User: An asparagine on a helix of flavodoxin, a small electron-transfer protein, is modelled hydrogen-bonding to the backbone of two nanobody loops. How do mutations around this site fare?

Target flavodoxin, from Bacteroidia: MSNTAIIYGSTTGNTENVANQLAGLLNADLFDASTKPTEALIKYDNLILGTSTWGAGDLQDDWEDFISEIDNANLSEKVVGLFGLGDGCNNGDTFVGGMAQIYNVVKDSDCKIVGSVDIESYEFEESDAVVDGKFIGLALDEENQGDLSEERINKWVEQISKELK

Starting nanobody: QVQLVESGGGLVQAGGSLRLSCAASGYLFKAYNMGWFRQAPGKEREGVAAMSSATDRTLYADSVKGRFTISRDKGKNTVYLQMDSLKPEDTATYYCAALSGGARVDRVKQWGQGTQVTVSS

Here is the predicted structure of the unmutated complex.
């Protein structure tokens, strides 16, 4: 049994594919947000929360239902990592906005948020997920920079593995 | 049910002040940036002020900068617009909004019902 849960929301499968990659690298258990996996919020010390971005920077639909459970959860002493998929060309002014919405819900909890990422190699105009000059989690652009995803995922896993319980 | 409910509008003399309030659902208040928009009769709705949920960084339209202040109370899930030194051209219906990014109409996820502000000369 893993100490890490990955909870993801995916409509087109891209976010699910990333979640599967991360699960293999982190030896984590996977949960689809559509199943409302509230027991994972209780049982796991490490939570990796991932979403695509839709519309004008919106959360994926399944996450909109689940986000209130995150808001209500006791996340004390947990380690939380975030990942998000965006499209820097078509939605460059709301890049990875779904990830930012999850961050905004968890940032005032007593959890430790890990895995901030430099923005240097990304191409976008604006992102709510940039705090103090860095992404608050792993940002990925499968549509426009898909060739960079493997390197970004591997670096992020190496980085956060030192901070997970 | 996700709702944004404005209050605090009314009639005020030029040079006066009003404070608008917007009560929001907890997740909506936290997850999205919050902003205020306004629409005068026959005009397009325009952004007035916005506040980042992540950083509390604020943004103001040039026409209100220095006169209006956006703020929030996390304990009450309420965002405010303090409007000082009001001018007749500030007369409009004011809308609270949950949005992504800055105060742009095409970035609004959810609108409030609006509250009328009338500034008489």
């Amino acid at each position: 049994m893993s100490n890490t849960a990955i909870i993801y929301g995916s409509t087109t499968g891209n976010t699910e594919n990333v979640a599967n990659q991360l699960a293999g690298l982190l030896n984590a258990d996977l949960f689809d947000a559509s199943t409302k996996p509230t027991e994972a919020l209780i049982k796991y010390d490490n939570l990796i929360l991932g979403t695509s971005t839709w519309g004008a920077g919106d959360l994926q639909d399944d996450w909109e239902d689940f986000i209130s459970e995150i808001d209500n959860a006791n996340l004390s002493e947990k380690v939380v990592g975030l990942f998000g998929l965006g499209d820097g060309c078509n939605n460059g002014d709301t890049f990875v906005g779904g990830m930012a919405q999850i961050y905004n819900v968890v940032k005032d909890s007593d959890c430790k948020i890990v895995g901030s990422v430099d923005i240097e190699s990304y191409e976008f105009e604006e992102s709510d997920a940039v705090v103090d000059g860095k992404f608050i989690g792993l940002a990925l652009d499968e549509e426009n920079q898909g060739d960079l995803s493997e390197e970004r995922i591997n670096k992020w896993v190496e980085q956060i593995s030192k901070e997970l319980k | 049910q996700v709702q944004l409910v404005e209050s605090g509008g009314g009639l005020v003399q030029a040079g006066g002040s009003l404070r608008l309030s917007c009560a929001a659902s907890g997740y909506l208040f936290k997850a999205y940036n919050m902003g205020w928009f306004r629409q005068a009769p026959g005009k397009e709705r325009e952004g007035v002020a916005a506040m980042s949920s992540a950083t509390d960084r604020t943004l103001y339209a040039d026409s209100v900068k220095g006169r209006f202040t956006i703020s929030r109370d996390k304990g009450k899930n309420t965002v405010y617009l303090q409007m000082d030194s009001l001018k007749p051209e500030d007369t409009a219906t004011y809308y609270c909004a949950a949005l992504s990014g800055g105060a742009r109409v095409d970035r609004v996820k959810q609108w409030g019902q609006g509250t009328q502000v009338t500034v008489s000369s």

Expert: Every structure and outcome here is computed, not measured. That asparagine is target N104, and numbering runs sequentially along each chain, without an antibody scheme. Mutations are always in the binder, and each mutant is compared with the baseline, the best design so far.

User: Binder K30 in CDR1 salt-bridges target D71 and touches V105; G101 in CDR3 bonds through its backbone to target D128. Would K to L at position 30 with G to Y at 101 make the binder better?

Expert: Probably not; it looks far worse, with no reliable pose. Lost charge pairing or tyrosine's bulk could be responsible.

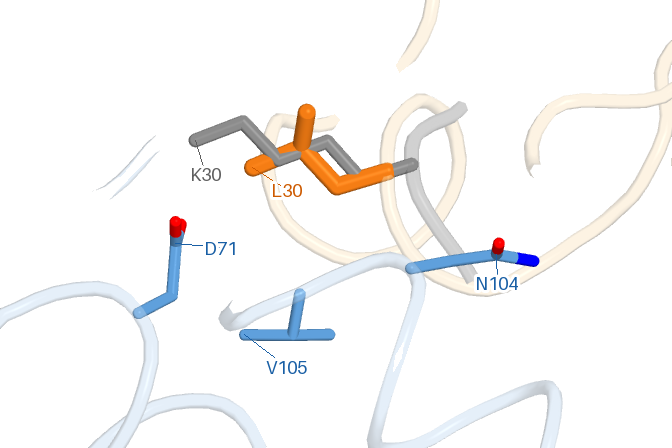
K to L at position 30 near target D71 and V105, with the old side chain gray, the new orange and target residues blue. The close-ups each come from a single predicted structure, whose polar contacts are dashed; the discussion ignores those that don't recur across predictions.

User: Binder Y32 touches target Q101, N33 hydrogen-bonds target D128, S53 meets target N104 and K107, and D106 grazes target A56. Judge Y to K at position 32, N to D at 33, S to L at 53 and D to E at 106: does binding drop?

Expert: Yes, predicted binding drops sharply, and placement becomes uncertain. Aspartate facing target D128 may be repelled, though no mutation is isolated.

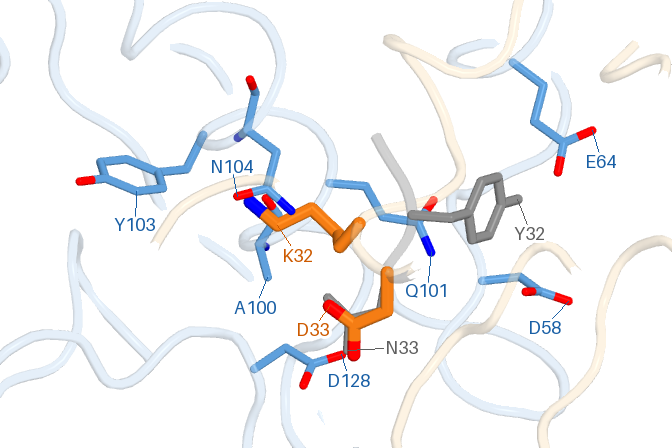
Y to K at position 32 and N to D at 33, overlaid on the earlier pose near target Q101 and D128.

User: Binder K30 pairs with target D71, and R104 with target D93. I'm curious whether K to R at position 30 with R to M at 104 binds more firmly.

Expert: No, less firmly, by prediction, and without a dependable pose. Methionine cannot form a salt bridge, and arginine may fit differently.

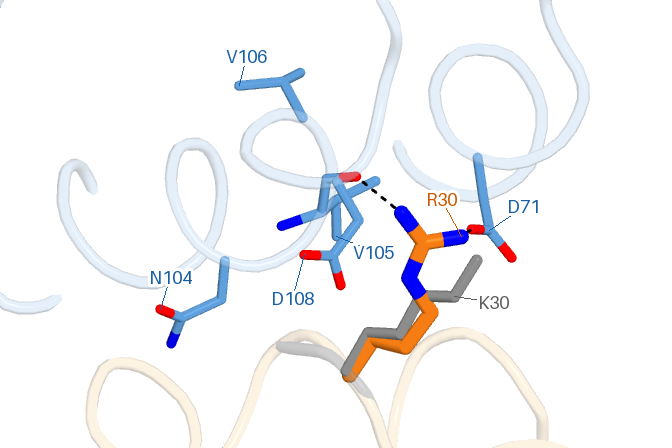
K to R at position 30 near target D71 and V105.

User: Binder S53 in CDR2 meets target N104 and K107; S100 bonds to target A56's backbone. Would S to A at position 53 with S to V at 100 help?

Expert: Probably, yes, and both enter the baseline. Binder A53 keeps serine's contacts, while V100 rests against target G57. Perhaps small nonpolar groups suit these spots better than hydroxyls.

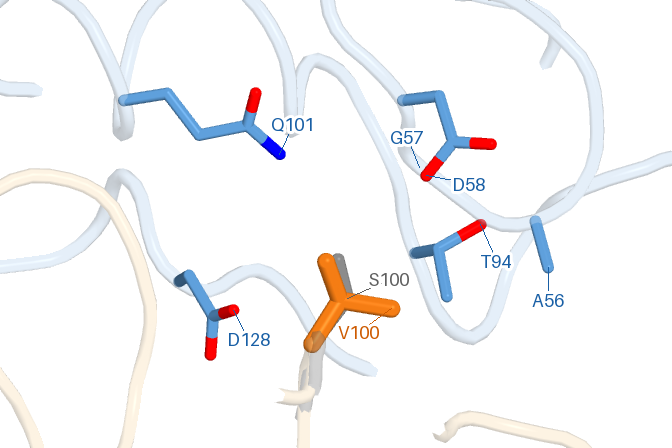
S to V at position 100 near target A56 and G57.

User: Binder N33 hydrogen-bonds target D128. Judge N to K at position 33: does binding drop?

Expert: Yes, steeply in the prediction, leaving no trustworthy pose. Despite its complementary charge, lysine may be too long to replace that short-range bond.

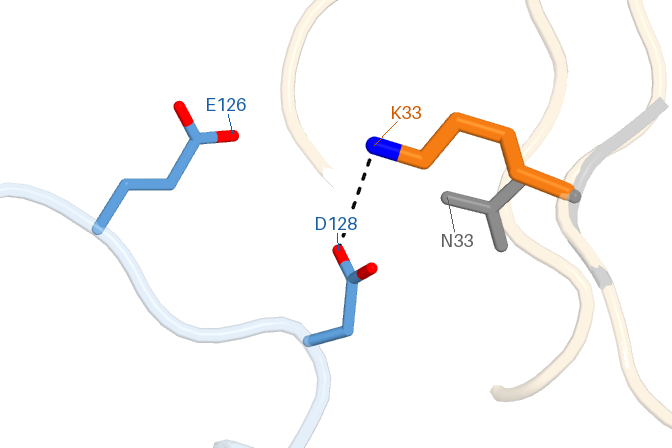
N to K at position 33 near target E126 and D128.

User: Binder Y32 touches target Q101, A53 and A54 meet target N104, and V100 touches target G57. Do Y to H at position 32, A to T at 53, A to V at 54 and V to L at 100 tighten binding?

Expert: No, the expected binding is much looser, with no clear placement. Three side chains grow, so crowding is plausible.

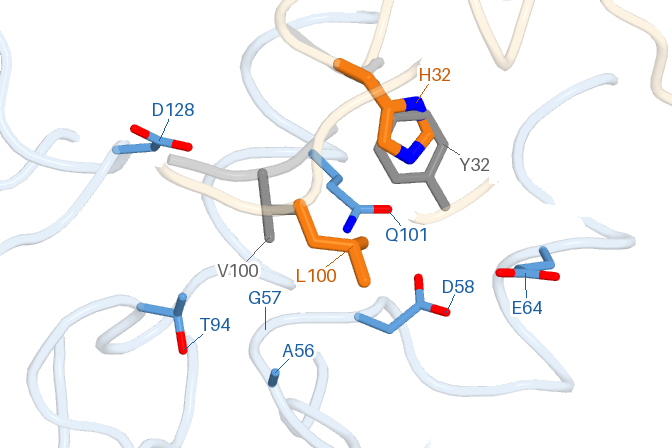
V to L at position 100 and Y to H at 32 near target G57 and Q101.

User: Binder A31 and A54 bond to target N104, G101 to target D128, and D106 skims target A56. Would A to V at position 31, A to T at 54, G to N at 101 and D to G at 106 help?

Expert: Probably not; it looks worse. Binder V31 touches target Q101, T54 bonds to target N104 and K107, and Y32 to target D58. Binder N101 trades target D128 for D93 and T94, G106 has no lasting contact, and A53 stops packing against target N104. The new bonds may not repay those losses.

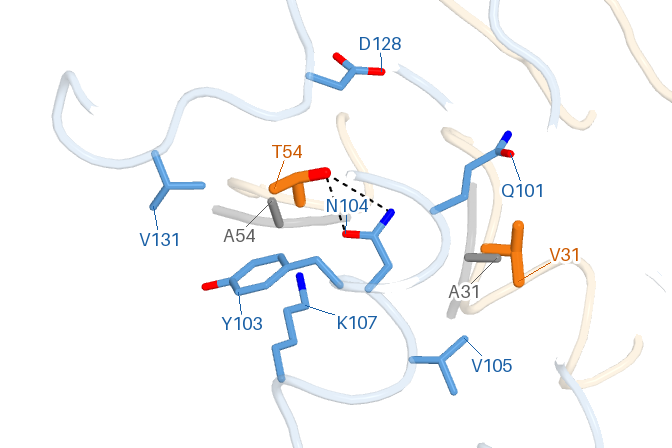
A to T at position 54 and A to V at 31 around target N104.

User: Binder S52 and G102 lack stable contacts, A53 meets target N104 and K107, and V100 touches target G57. Judge S to I at position 52, A to S at 53, V to P at 100 and G to Q at 102: does binding drop?

Expert: Yes, modelled binding falls heavily. Binder Q102 bonds to target E126, I52 brushes target D128 and P100 still touches target G57. However, S53 loses the bond to target K107, and binder R107 leaves target T94. Proline may distort CDR3.

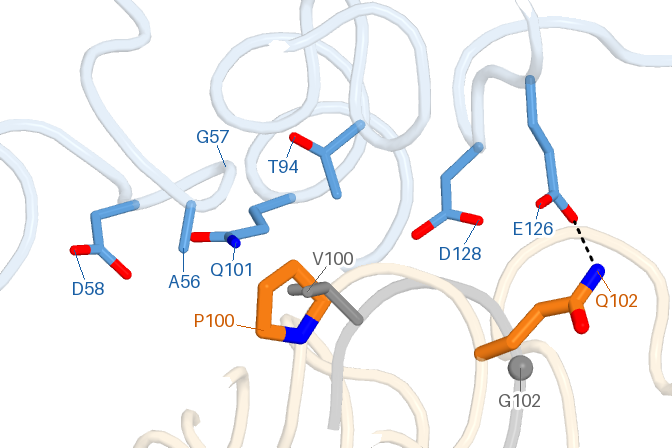
V to P at position 100 and G to Q at 102 near target G57 and E126.

User: Binder A54 touches target Y103 and bonds through its backbone to target N104. Does A to V at position 54 alone give a firmer hold?

Expert: No, a far weaker one is predicted, with no settled pose. A branched group probably fits poorly against this helix; the similarly shaped threonine could at least hydrogen-bond.

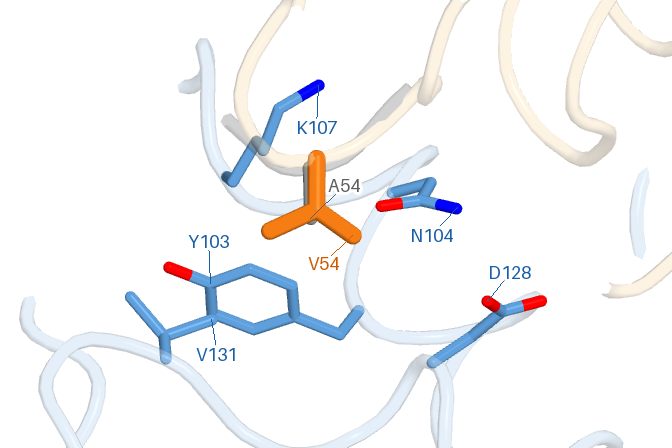
A to V at position 54 near target Y103 and N104.

User: Binder Y32 lies against target Q101. Would Y to F at position 32 improve things?

Expert: Probably, yes, so it joins the baseline. The ring keeps its contact, and binder K109 gains a bond to target A56's backbone. The hydroxyl may be costly to bury.

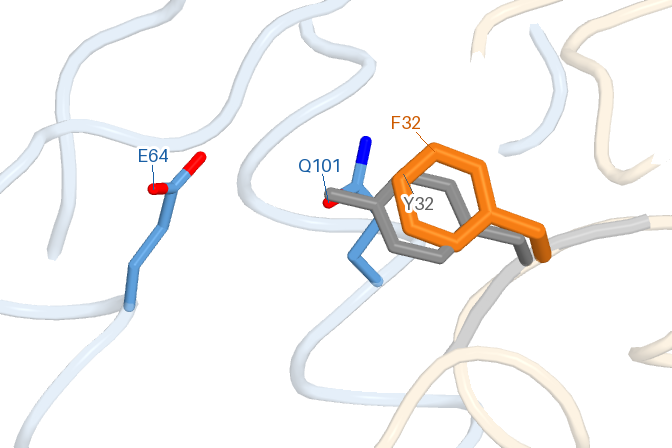
Y to F at position 32 near target E64 and Q101.

User: Binder K109 in CDR3 bonds to target A56 and salt-bridges D58. Judge K to E at position 109: does binding drop?

Expert: Yes, computed binding drops. Glutamate loses both bonds and sits against target D58, where like charges probably repel.

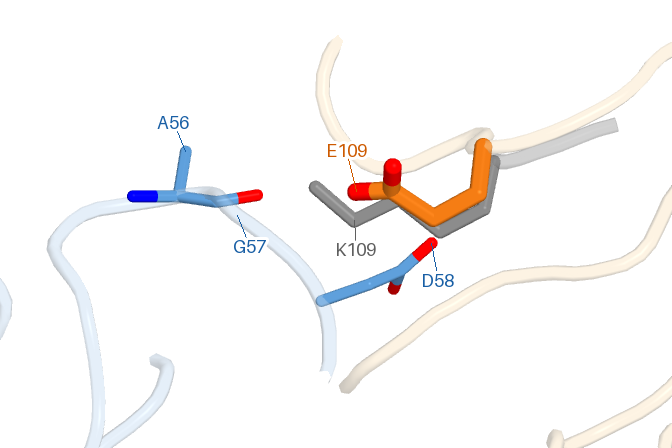
K to E at position 109 near target A56 and D58.

User: Binder K30 pairs with target D71, A31 bonds to target N104, T55 touches target V131, and R107 pairs with target D93. I wonder whether K to P at position 30, A to F at 31, T to V at 55 and R to Y at 107 bind more firmly.

Expert: No, much less firmly in the model, which cannot place the mutant convincingly. Removing two salt bridges while adding bulk could explain it.

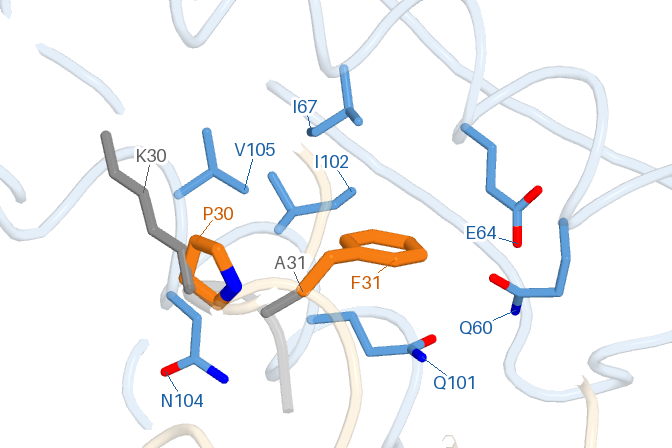
A to F at position 31 and K to P at 30 near target Q101 and N104.

User: Binder Y27 in CDR1 touches target I67, G102 grazes target E126, and R57 and A103 make no lasting contact. Would Y to W at position 27, R to E at 57, G to K at 102 and A to V at 103 help?

Expert: Probably, yes; all four enter the baseline. Binder W27 spans target I67, S68 and D71, while K102 salt-bridges target E125 and touches E126. Binder E57 and V103 remain unengaged, and R107 leaves target T94. Broader packing and charge pairing may both contribute.

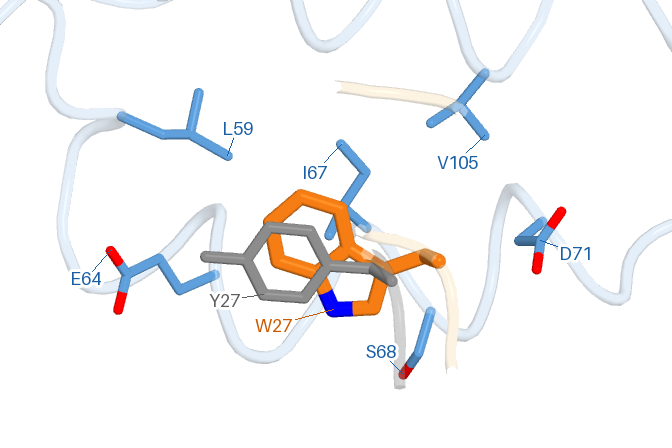
Y to W at position 27 near target I67, S68 and D71.

User: Binder K30 pairs with target D71, and K102 with target E125. Judge K to G at position 30 with K to R at 102: does binding drop?

Expert: Yes, it is predicted to drop. Binder G30 merely brushes target N104, and R102 pairs with target E126 instead. Losing lysine's contacts at 30 is a plausible cause.

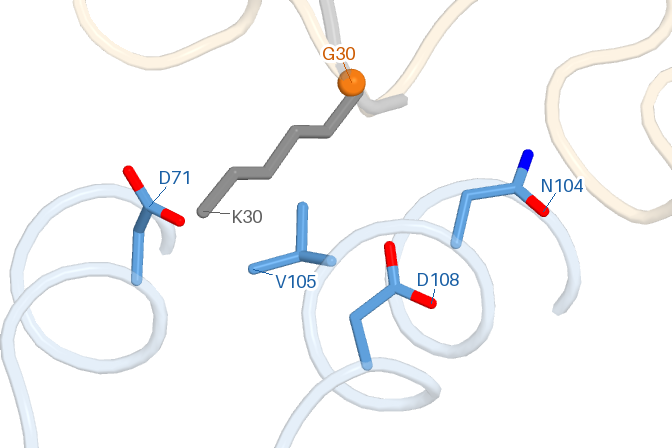
K to G at position 30 near target D71 and N104.

User: Binder A31 touches target Q101 and bonds to target N104. Does A to L at position 31 strengthen the hold?

Expert: No, the modelled hold weakens. Leucine keeps those contacts, but binder W27, K30 and F32 lose packing against target D71, V105 and Q101, respectively. Its bulk probably props CDR1 away.

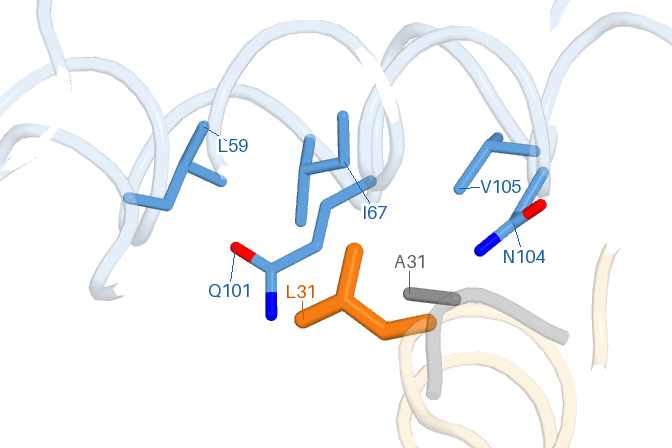
A to L at position 31 near target Q101 and N104.

User: Binder R107 touches target A56 and salt-bridges D93. Would R to K at position 107 make it better?

Expert: Probably not; it looks unchanged, so the baseline stays. Lysine keeps the bridge and touches target T94 instead, while binder K102 adds a bridge to target E126. Either positive side chain seems adequate.

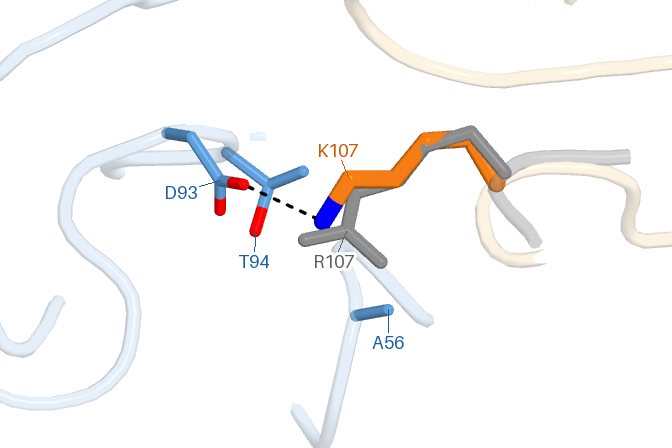
R to K at position 107 near target A56, D93 and T94.

User: Which design comes out best, and what does this target want?

Expert: The best carries W27, F32, A53, E57, V100, K102 and V103. It is predicted to bind far better than the start, with moderate confidence in its interface.

Final nanobody: QVQLVESGGGLVQAGGSLRLSCAASGWLFKAFNMGWFRQAPGKEREGVAAMSAATDETLYADSVKGRFTISRDKGKNTVYLQMDSLKPEDTATYYCAALVGKVRVDRVKQWGQGTQVTVSS

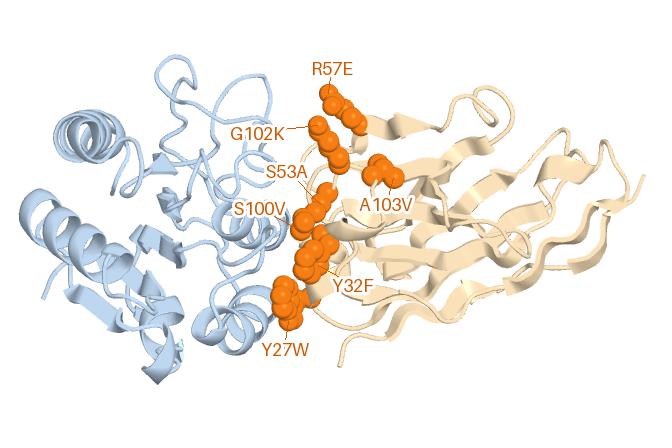
The final complex, with the target pale blue, the binder pale orange and changed side chains as orange spheres.

The predictions favor small residues at binder positions 31, 53 and 54, whose backbones bond to target N104 and K107. They favor phenylalanine at 32 against target Q101, and asparagine at 33 facing target D128. Positive side chains at 30, 102, 107 and 109 suit target D71, E125, D93 and D58, respectively. Tryptophan at 27, alanine at 53, valine at 100, lysine at 30 and 102, and glycine at 101 are supported only by combined mutations. The predictions argue against bulk at 31 or 54, lysine at 33, and negative charge at 109.